# An antibody against a Nif11 domain

How does an antibody grip a mostly helical surface where aromatic rings and aliphatic side chains sit among charged ones? Covering the oily groups releases water, but every polar group buried with them needs a new partner. That was the problem posed by this Nif11 domain-containing protein from Chlorobiaceae.

The target, possibly one domain of the full protein: MSQDSAKLFLAQMKQDKELSDKIHNAATKEDRWTIIRQEGFDFTREELDHATVTELNHFERWNWEAKLLADWL

The starting antibody Fv: VH: EVQLVQSGAEVKKPGESLKISCKGSGYTSTNFVDGWVRQMPGKGLEWMGIIDSSNSNTRYSPSFQGQVTISADKSITTAYLQWSSLKASDTAMYYCARDPRVGDPFNFALWGQGTLVTVSS VL: DIVMTQTPLSSPVTLGQPASISCRSSQSLLLGNVVTLLSWLQQRPGQPPRLLIYEVSNRASGVPDRFSGSGAGTDFTLKISRVEAEDVGVYYCMQDVQFPPTFGGGTKVEIK

Folding the sequences together gives this model.
Amino acid sequence: MSQDSAKLFLAQMKQDKELSDKIHNAATKEDRWTIIRQEGFDFTREELDHATVTELNHFERWNWEAKLLADWL
Amino acid sequence: EVQLVQSGAEVKKPGESLKISCKGSGYTSTNFVDGWVRQMPGKGLEWMGIIDSSNSNTRYSPSFQGQVTISADKSITTAYLQWSSLKASDTAMYYCARDPRVGDPFNFALWGQGTLVTVSS
Amino acid sequence: DIVMTQTPLSSPVTLGQPASISCRSSQSLLLGNVVTLLSWLQQRPGQPPRLLIYEVSNRASGVPDRFSGSGAGTDFTLKISRVEAEDVGVYYCMQDVQFPPTFGGGTKVEIK
Repeated sequence: MSQDSAKLFLAQMKQDKELSDKIHNAATKEDRWTIIRQEGFDFTREELDHATVTELNHFERWNWEAKLLADWL
Repeated sequence: EVQLVQSGAEVKKPGESLKISCKGSGYTSTNFVDGWVRQMPGKGLEWMGIIDSSNSNTRYSPSFQGQVTISADKSITTAYLQWSSLKASDTAMYYCARDPRVGDPFNFALWGQGTLVTVSS
Repeated sequence: DIVMTQTPLSSPVTLGQPASISCRSSQSLLLGNVVTLLSWLQQRPGQPPRLLIYEVSNRASGVPDRFSGSGAGTDFTLKISRVEAEDVGVYYCMQDVQFPPTFGGGTKVEIK
């Protein structure tokens, strides 16, 4: 659990095009969370938000912030 | 000592091209995030755009999209700001601001000394 | 874009007296319910901007402890407990929670 899982998810999203495409192609927020859990990640939205601050550069963080403001997860 | 050194002041005419530089020194990482900031005479600060040197991805503030080009050469820890055709309204001080990316997430802690660009008819 | 509004425009201060600068943002600068991305910059006459305060209240390296920051959400304050001659300049708040980063209009601190 949970903070470390969020950090691993962000790292894998950068490197794994198949994961990234699968999540982006999902139709709903609920479907995206289902994929995340099926891939073996276990974290809350808050843990993801914290990981974006600690793990990403400014450019990457702003891209994620836009998604999170749009309630993408 | 960790620092950013910008290229020298420029005096240009409208329609001329220009490329100014911002070179980092005093650290060993070649990956950085560099932003460019304009300060018009007697005015405040405006963010122009940003580049991630690791992948050359850029992003521009809306009023600067299509007006300038930002690039980087990470092999010499240098970022660039360039115009293909200067206007008199481009007369300003230009600063680079950099996150040197040494493993800690923090703000743009490094600022260059500025490059004064004067464009006169 | 997030609009940053600073008051006052000018703050003339007697040497050794406190100064207080206010910054208000058009929307919350809290990212992910965990961190508020508000910075303060100092620009001395003829010099580039210098980072003073990051994440509301953390002093950057080499910044004297007479500078302190506070605030939350949309309302923020920079205080100089005892103004010195070297503190003359323009102070800007800045957000980097959303692209593009945006700045307040600046507050000029000067000795009267």

All structures and outcomes here came from computation, and no affinity was measured. Numbering runs sequentially along each chain, rather than by an antibody scheme. Antibody residues are marked heavy or light, and all others belong to the target. Each variant was built on the best design so far, the incumbent, and compared with it.

## The light-chain loops

The first swap, light V97W, replaced a CDR-L3 valine that grazed Trp62 and Glu65. Predicted affinity increased, and the variant became the incumbent. The tryptophan itself only brushed Trp62, but heavy Phe106 gained a backbone-to-backbone hydrogen bond with Val53, so the benefit may have been indirect.

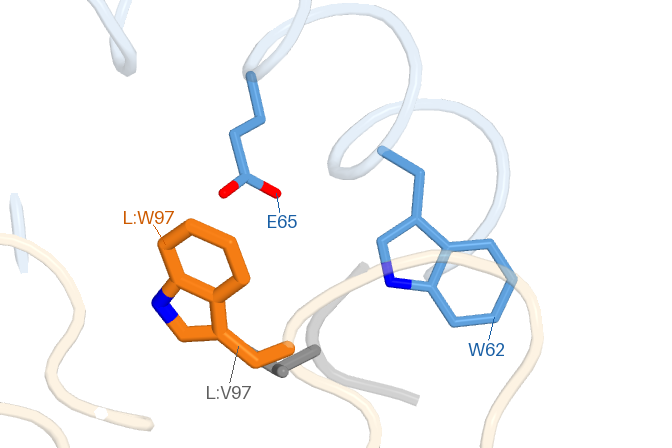
Light V97W beside Trp62 and Glu65, with the old side chain gray, the new one orange and target residues blue. In every panel, a dashed line is a polar contact in that particular model; the text goes by what most predictions agree on, which may be fewer bonds.

In CDR-L1, light G32F put a ring on a glycine that lightly touched Arg45 and Asp49. This was predicted to weaken binding. The ring lay against Asp49 and Ala66, but backbone hydrogen bonds from light Asn33 and heavy Phe106 disappeared, perhaps outweighing the added packing.

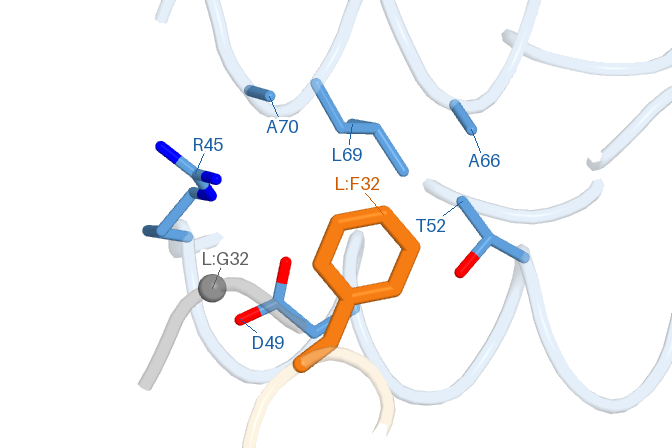
Light G32F with Arg45, Asp49 and Ala66.

Light F99I changed a CDR-L3 phenylalanine resting against Trp62. The modelled interface deteriorated sharply. No reliable pose emerged, so the loss of ring-to-ring packing is only a plausible explanation.

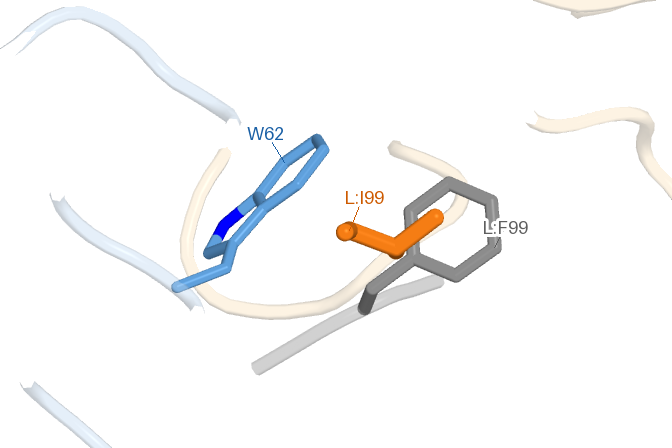
Light F99I beside Trp62.

Light L31R brought a positive charge to a CDR-L1 position that had leaned on Thr52. Predicted affinity decreased greatly. The arginine formed a salt bridge with Glu65 but also pressed against Arg61, and its loop lost backbone hydrogen bonds to Asp49. Repulsion and loop displacement probably cost more than the bridge returned.

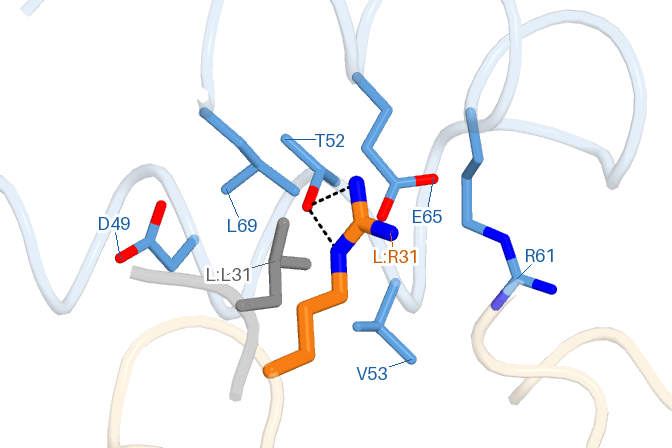
Light L31R among Thr52, Arg61 and Glu65.

## CDR-H3 and CDR-L1

Heavy D99E lengthened a CDR-H3 aspartate that scarcely reached His58 in the incumbent. The swap was expected to enhance affinity and was kept. Glutamate packed against Asn57 and His58 and hydrogen-bonded to both the side chain and backbone of His58. One extra methylene apparently put the same charge within better reach.

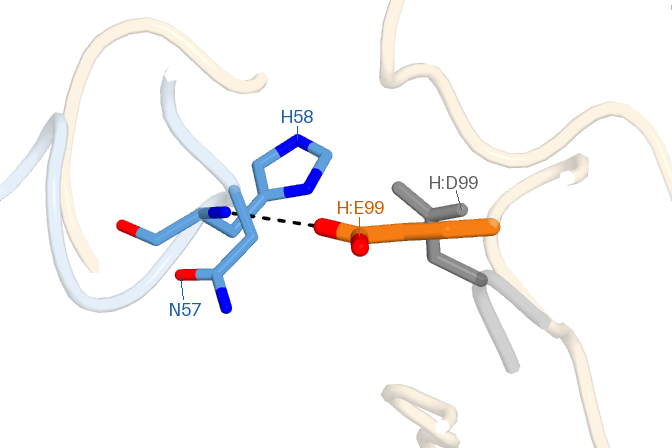
Heavy D99E beside Asn57 and His58.

Light G32F was then tried on this incumbent, where the glycine still skimmed Arg45 and Asp49. It was predicted to weaken binding substantially. The ring met Asp49, Thr52 and Ala70, while heavy Phe106 lost its hold on Val53 and Thr54, suggesting a shifted fit across the interface.

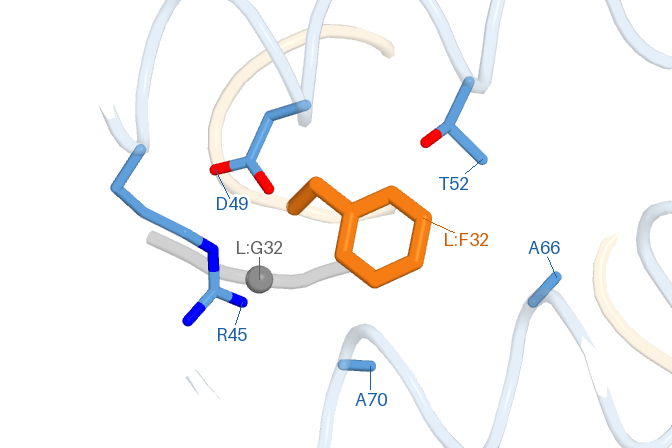
Light G32F with Asp49, Thr52 and Ala70.

Heavy F106W + light V34I altered both loops. The phenylalanine had lain along Thr54 through Asn57, with backbone hydrogen bonds to Val53 and Arg61. The valine had touched Glu46, Asp49 and His50, with a backbone bond to Asp49. Predicted affinity fell steeply. The tryptophan merely grazed Val53 and His58, and the isoleucine lost Asp49. The larger ring may not have fitted, although it was never tested alone.

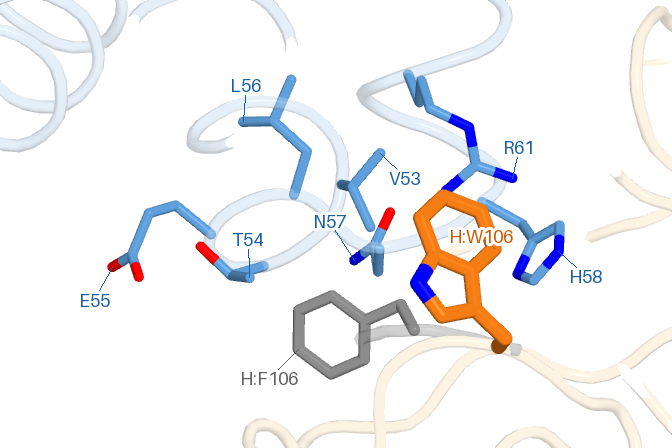
Heavy F106W with Val53 through His58 and Arg61.

Heavy P105L + light G32F replaced two residues with faint contacts, the CDR-H3 proline to Val53 and Thr54, and the glycine to Arg45 and Asp49. The modelled interface deteriorated markedly. The ring found Asp49, Thr52 and Leu69, but the leucine found no lasting partner. Heavy Glu99 and heavy Phe106 both lost contacts, suggesting a disturbed CDR-H3.

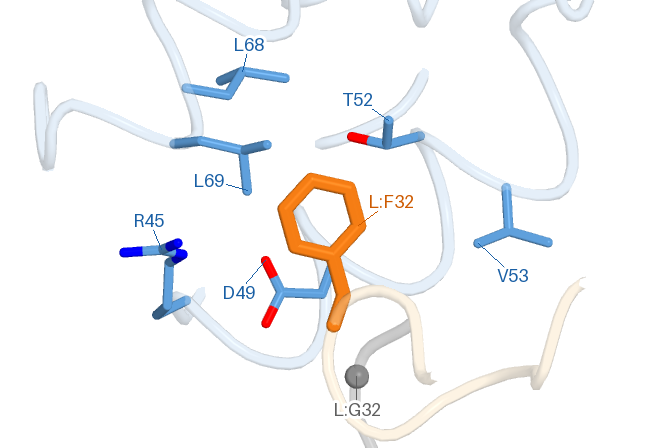
Light G32F near Asp49, Thr52 and Leu69, with the old binder laid onto the new pose.

Light V34I alone enlarged the valine lying against Glu46, Asp49 and His50. It was expected to reduce affinity. Isoleucine retained only His50 and lost the backbone bond to Asp49, so the extra carbon seemed to fit poorly in the loop as it then stood.

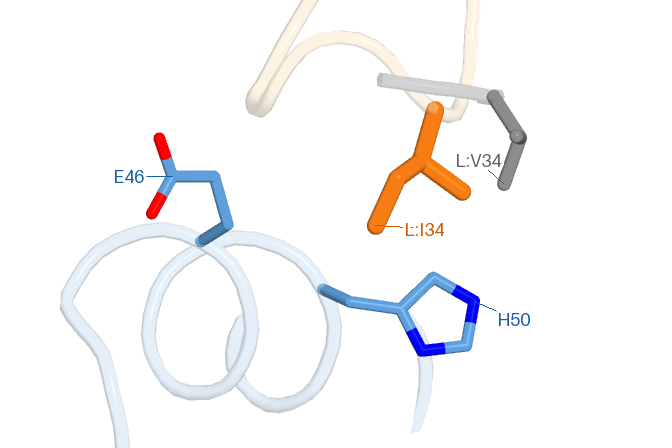
Light V34I near Glu46 and His50, with the old binder superimposed on the new pose.

Heavy P105L alone removed the proline that brushed Val53 and Thr54. Predicted affinity decreased sharply. Leucine made no stable contact, and neighbouring heavy Phe106 lost its backbone bonds to Val53 and Arg61. In this setting, proline's rigidity may have held the loop in shape.

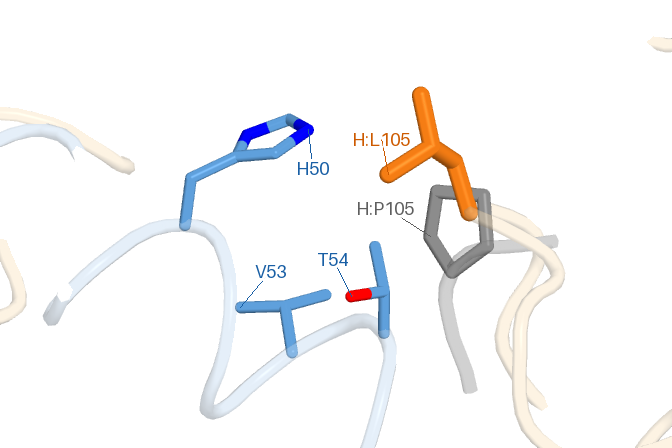
Heavy P105L with His50, Val53 and Thr54.

Light G32F+V34I changed both the glycine near Arg45 and Asp49 and the valine against Glu46, Asp49 and His50. The modelled interface improved, and the pair was carried forward. The ring now covered Asp49, Leu68 and Leu69, and the isoleucine met Asp49, His50 and Val53, although heavy Phe106 lost its bond to Val53. Each swap had been unfavorable alone, so together they probably let CDR-L1 settle differently.

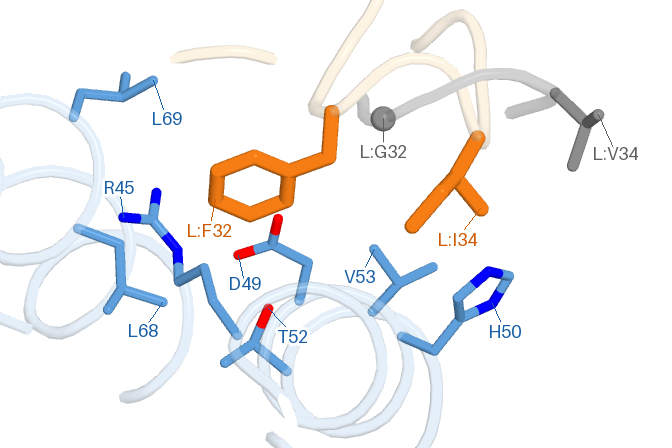
Light G32F+V34I with Asp49, His50, Val53, Leu68 and Leu69, the old binder overlaid on the new pose.

## Around the target's Phe59 and Arg61

Heavy I50T + light L37G shrank a CDR-H2 isoleucine lying against Phe59 and Trp62 and a CDR-L1 leucine just touching Arg61. The pair was predicted to weaken binding greatly. Threonine still reached both rings, while glycine had no stable contact, and light Phe32 lost Leu68. Reduced hydrophobic bulk may have loosened the fit, but this variant could not separate the two swaps.

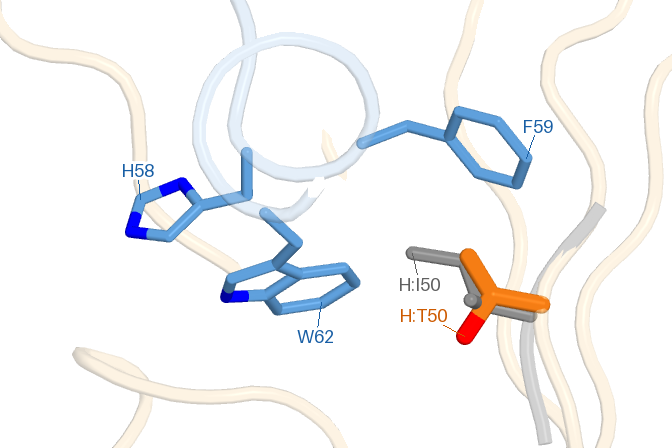
Heavy I50T beside His58, Phe59 and Trp62.

Heavy D52S removed a CDR-H2 aspartate that hydrogen-bonded to Asn57, touched Phe59 and sat near the like-charged Glu60. Predicted affinity dropped a long way. Serine kept only the Phe59 contact, suggesting that the hydrogen bond was worth more than relief from repulsion.

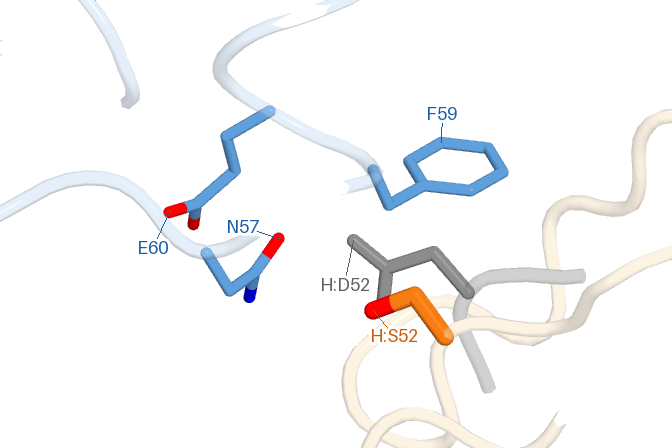
Heavy D52S with Asn57, Phe59 and Glu60.

Light L37G by itself stripped away the side chain that grazed Arg61. The modelled interface deteriorated severely. Glycine held no target contact, and light Asp96 lost its backbone bond to Arg61. The leucine likely supported the surrounding loops, a role its slight contact concealed.

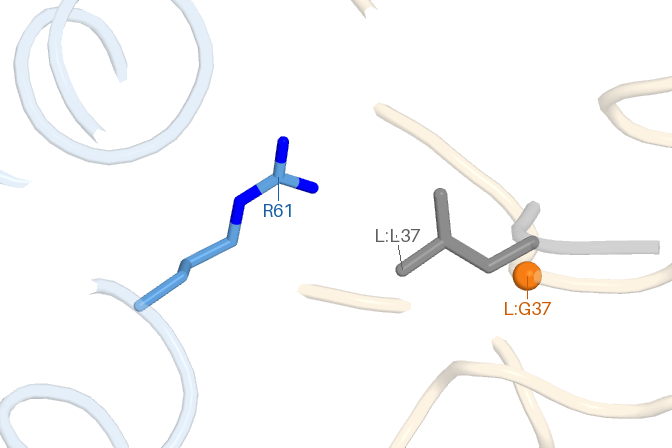
Light L37G beside Arg61.

## From the target's Val53 to His58

Heavy P100T+P105L replaced two CDR-H3 prolines, neither of which steadily touched the target in the incumbent. The pair was predicted to strengthen binding and was retained. Leucine now rested on Val53, heavy Arg101 bonded to the backbone of Thr54, and heavy Phe106 gained packing against Asn57. Threonine made no lasting contact but may have freed the loop to reposition. Because CDR-L1 had also changed since heavy P105L was tried alone, the threonine cannot take sole credit.

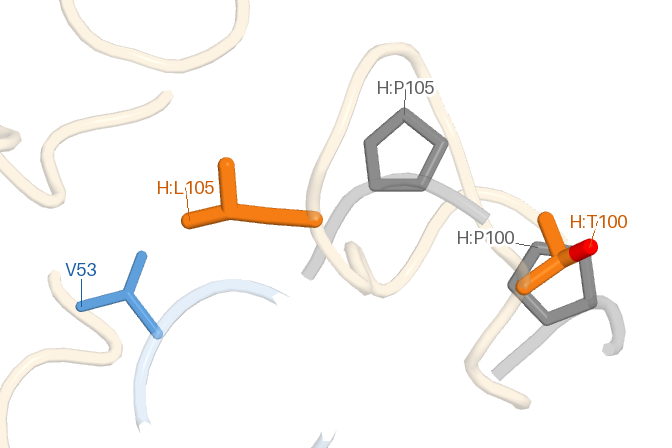
Heavy P100T+P105L with Val53.

Light D96F replaced a CDR-L3 aspartate that packed against and hydrogen-bonded to His58, while its backbone bonded to Arg61 and Trp62. This was expected to reduce affinity considerably. The ring kept the packing and backbone bonds, but the hydrogen bond to His58 vanished, as did heavy Glu99's bond to that side chain. The histidine apparently needed polar partners more than oily cover.

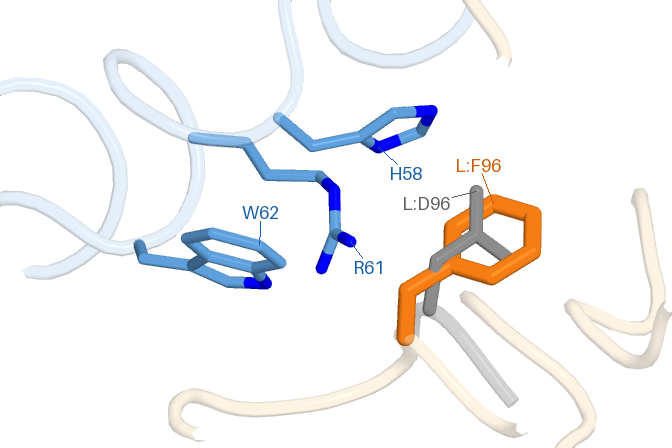
Light D96F with His58, Arg61 and Trp62.

Heavy E99N + light I34W exchanged the glutamate that touched Asn57 and bonded to His58, along with the isoleucine against Asp49 and His50. Predicted affinity decreased. Asparagine preserved both His58 bonds but lost Asn57, and tryptophan met His50 and Val53 while leaving Asp49. Heavy Asp52 also lost its bond to Asn57. Either swap could have been responsible.

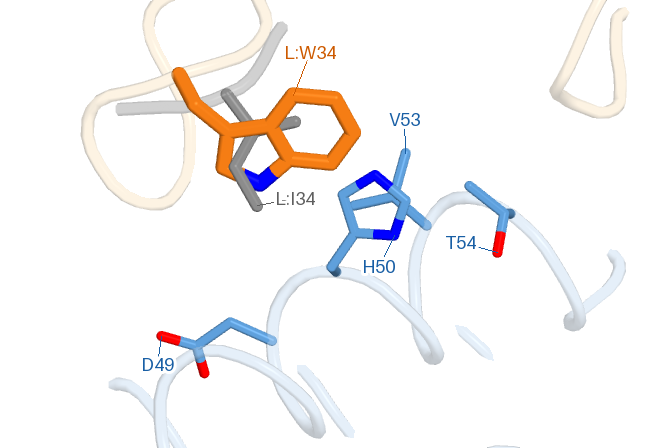
Light I34W among Asp49, His50, Val53 and Thr54.

## The whole interface

The best design carried heavy D99E+P100T+P105L and light G32F+V34I+V97W. Its interface was confidently modelled, and its predicted binding was far stronger than that of the start.

Its sequence: VH: EVQLVQSGAEVKKPGESLKISCKGSGYTSTNFVDGWVRQMPGKGLEWMGIIDSSNSNTRYSPSFQGQVTISADKSITTAYLQWSSLKASDTAMYYCARETRVGDLFNFALWGQGTLVTVSS VL: DIVMTQTPLSSPVTLGQPASISCRSSQSLLLFNIVTLLSWLQQRPGQPPRLLIYEVSNRASGVPDRFSGSGAGTDFTLKISRVEAEDVGVYYCMQDWQFPPTFGGGTKVEIK

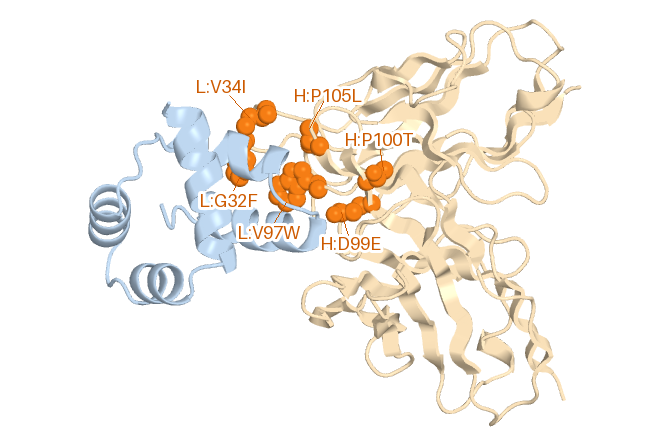
The final complex, with the target pale blue, the binder pale orange and side chains that differ from the start as orange spheres.

The predictions favored a polar centre, with heavy Glu99 and light Asp96 offering carboxylates to His58, and heavy Asp52 bonding to Asn57. Around it they favored hydrophobic packing: an aromatic ring at light 99 against Trp62, heavy Ile50 against Phe59 and Trp62, and heavy Phe106 along Leu56 and Asn57, though the latter two were never varied alone.

Toward Asp49 and Val53, they favored leucine at light 31 and added bulk only in combination: light Phe32 with light Ile34, and heavy Leu105 with heavy Thr100. They argued against placing a positive charge beside Arg61, trading a polar partner of His58 for a ring, shortening heavy Asp52 to serine, or cutting light Leu37 down to glycine.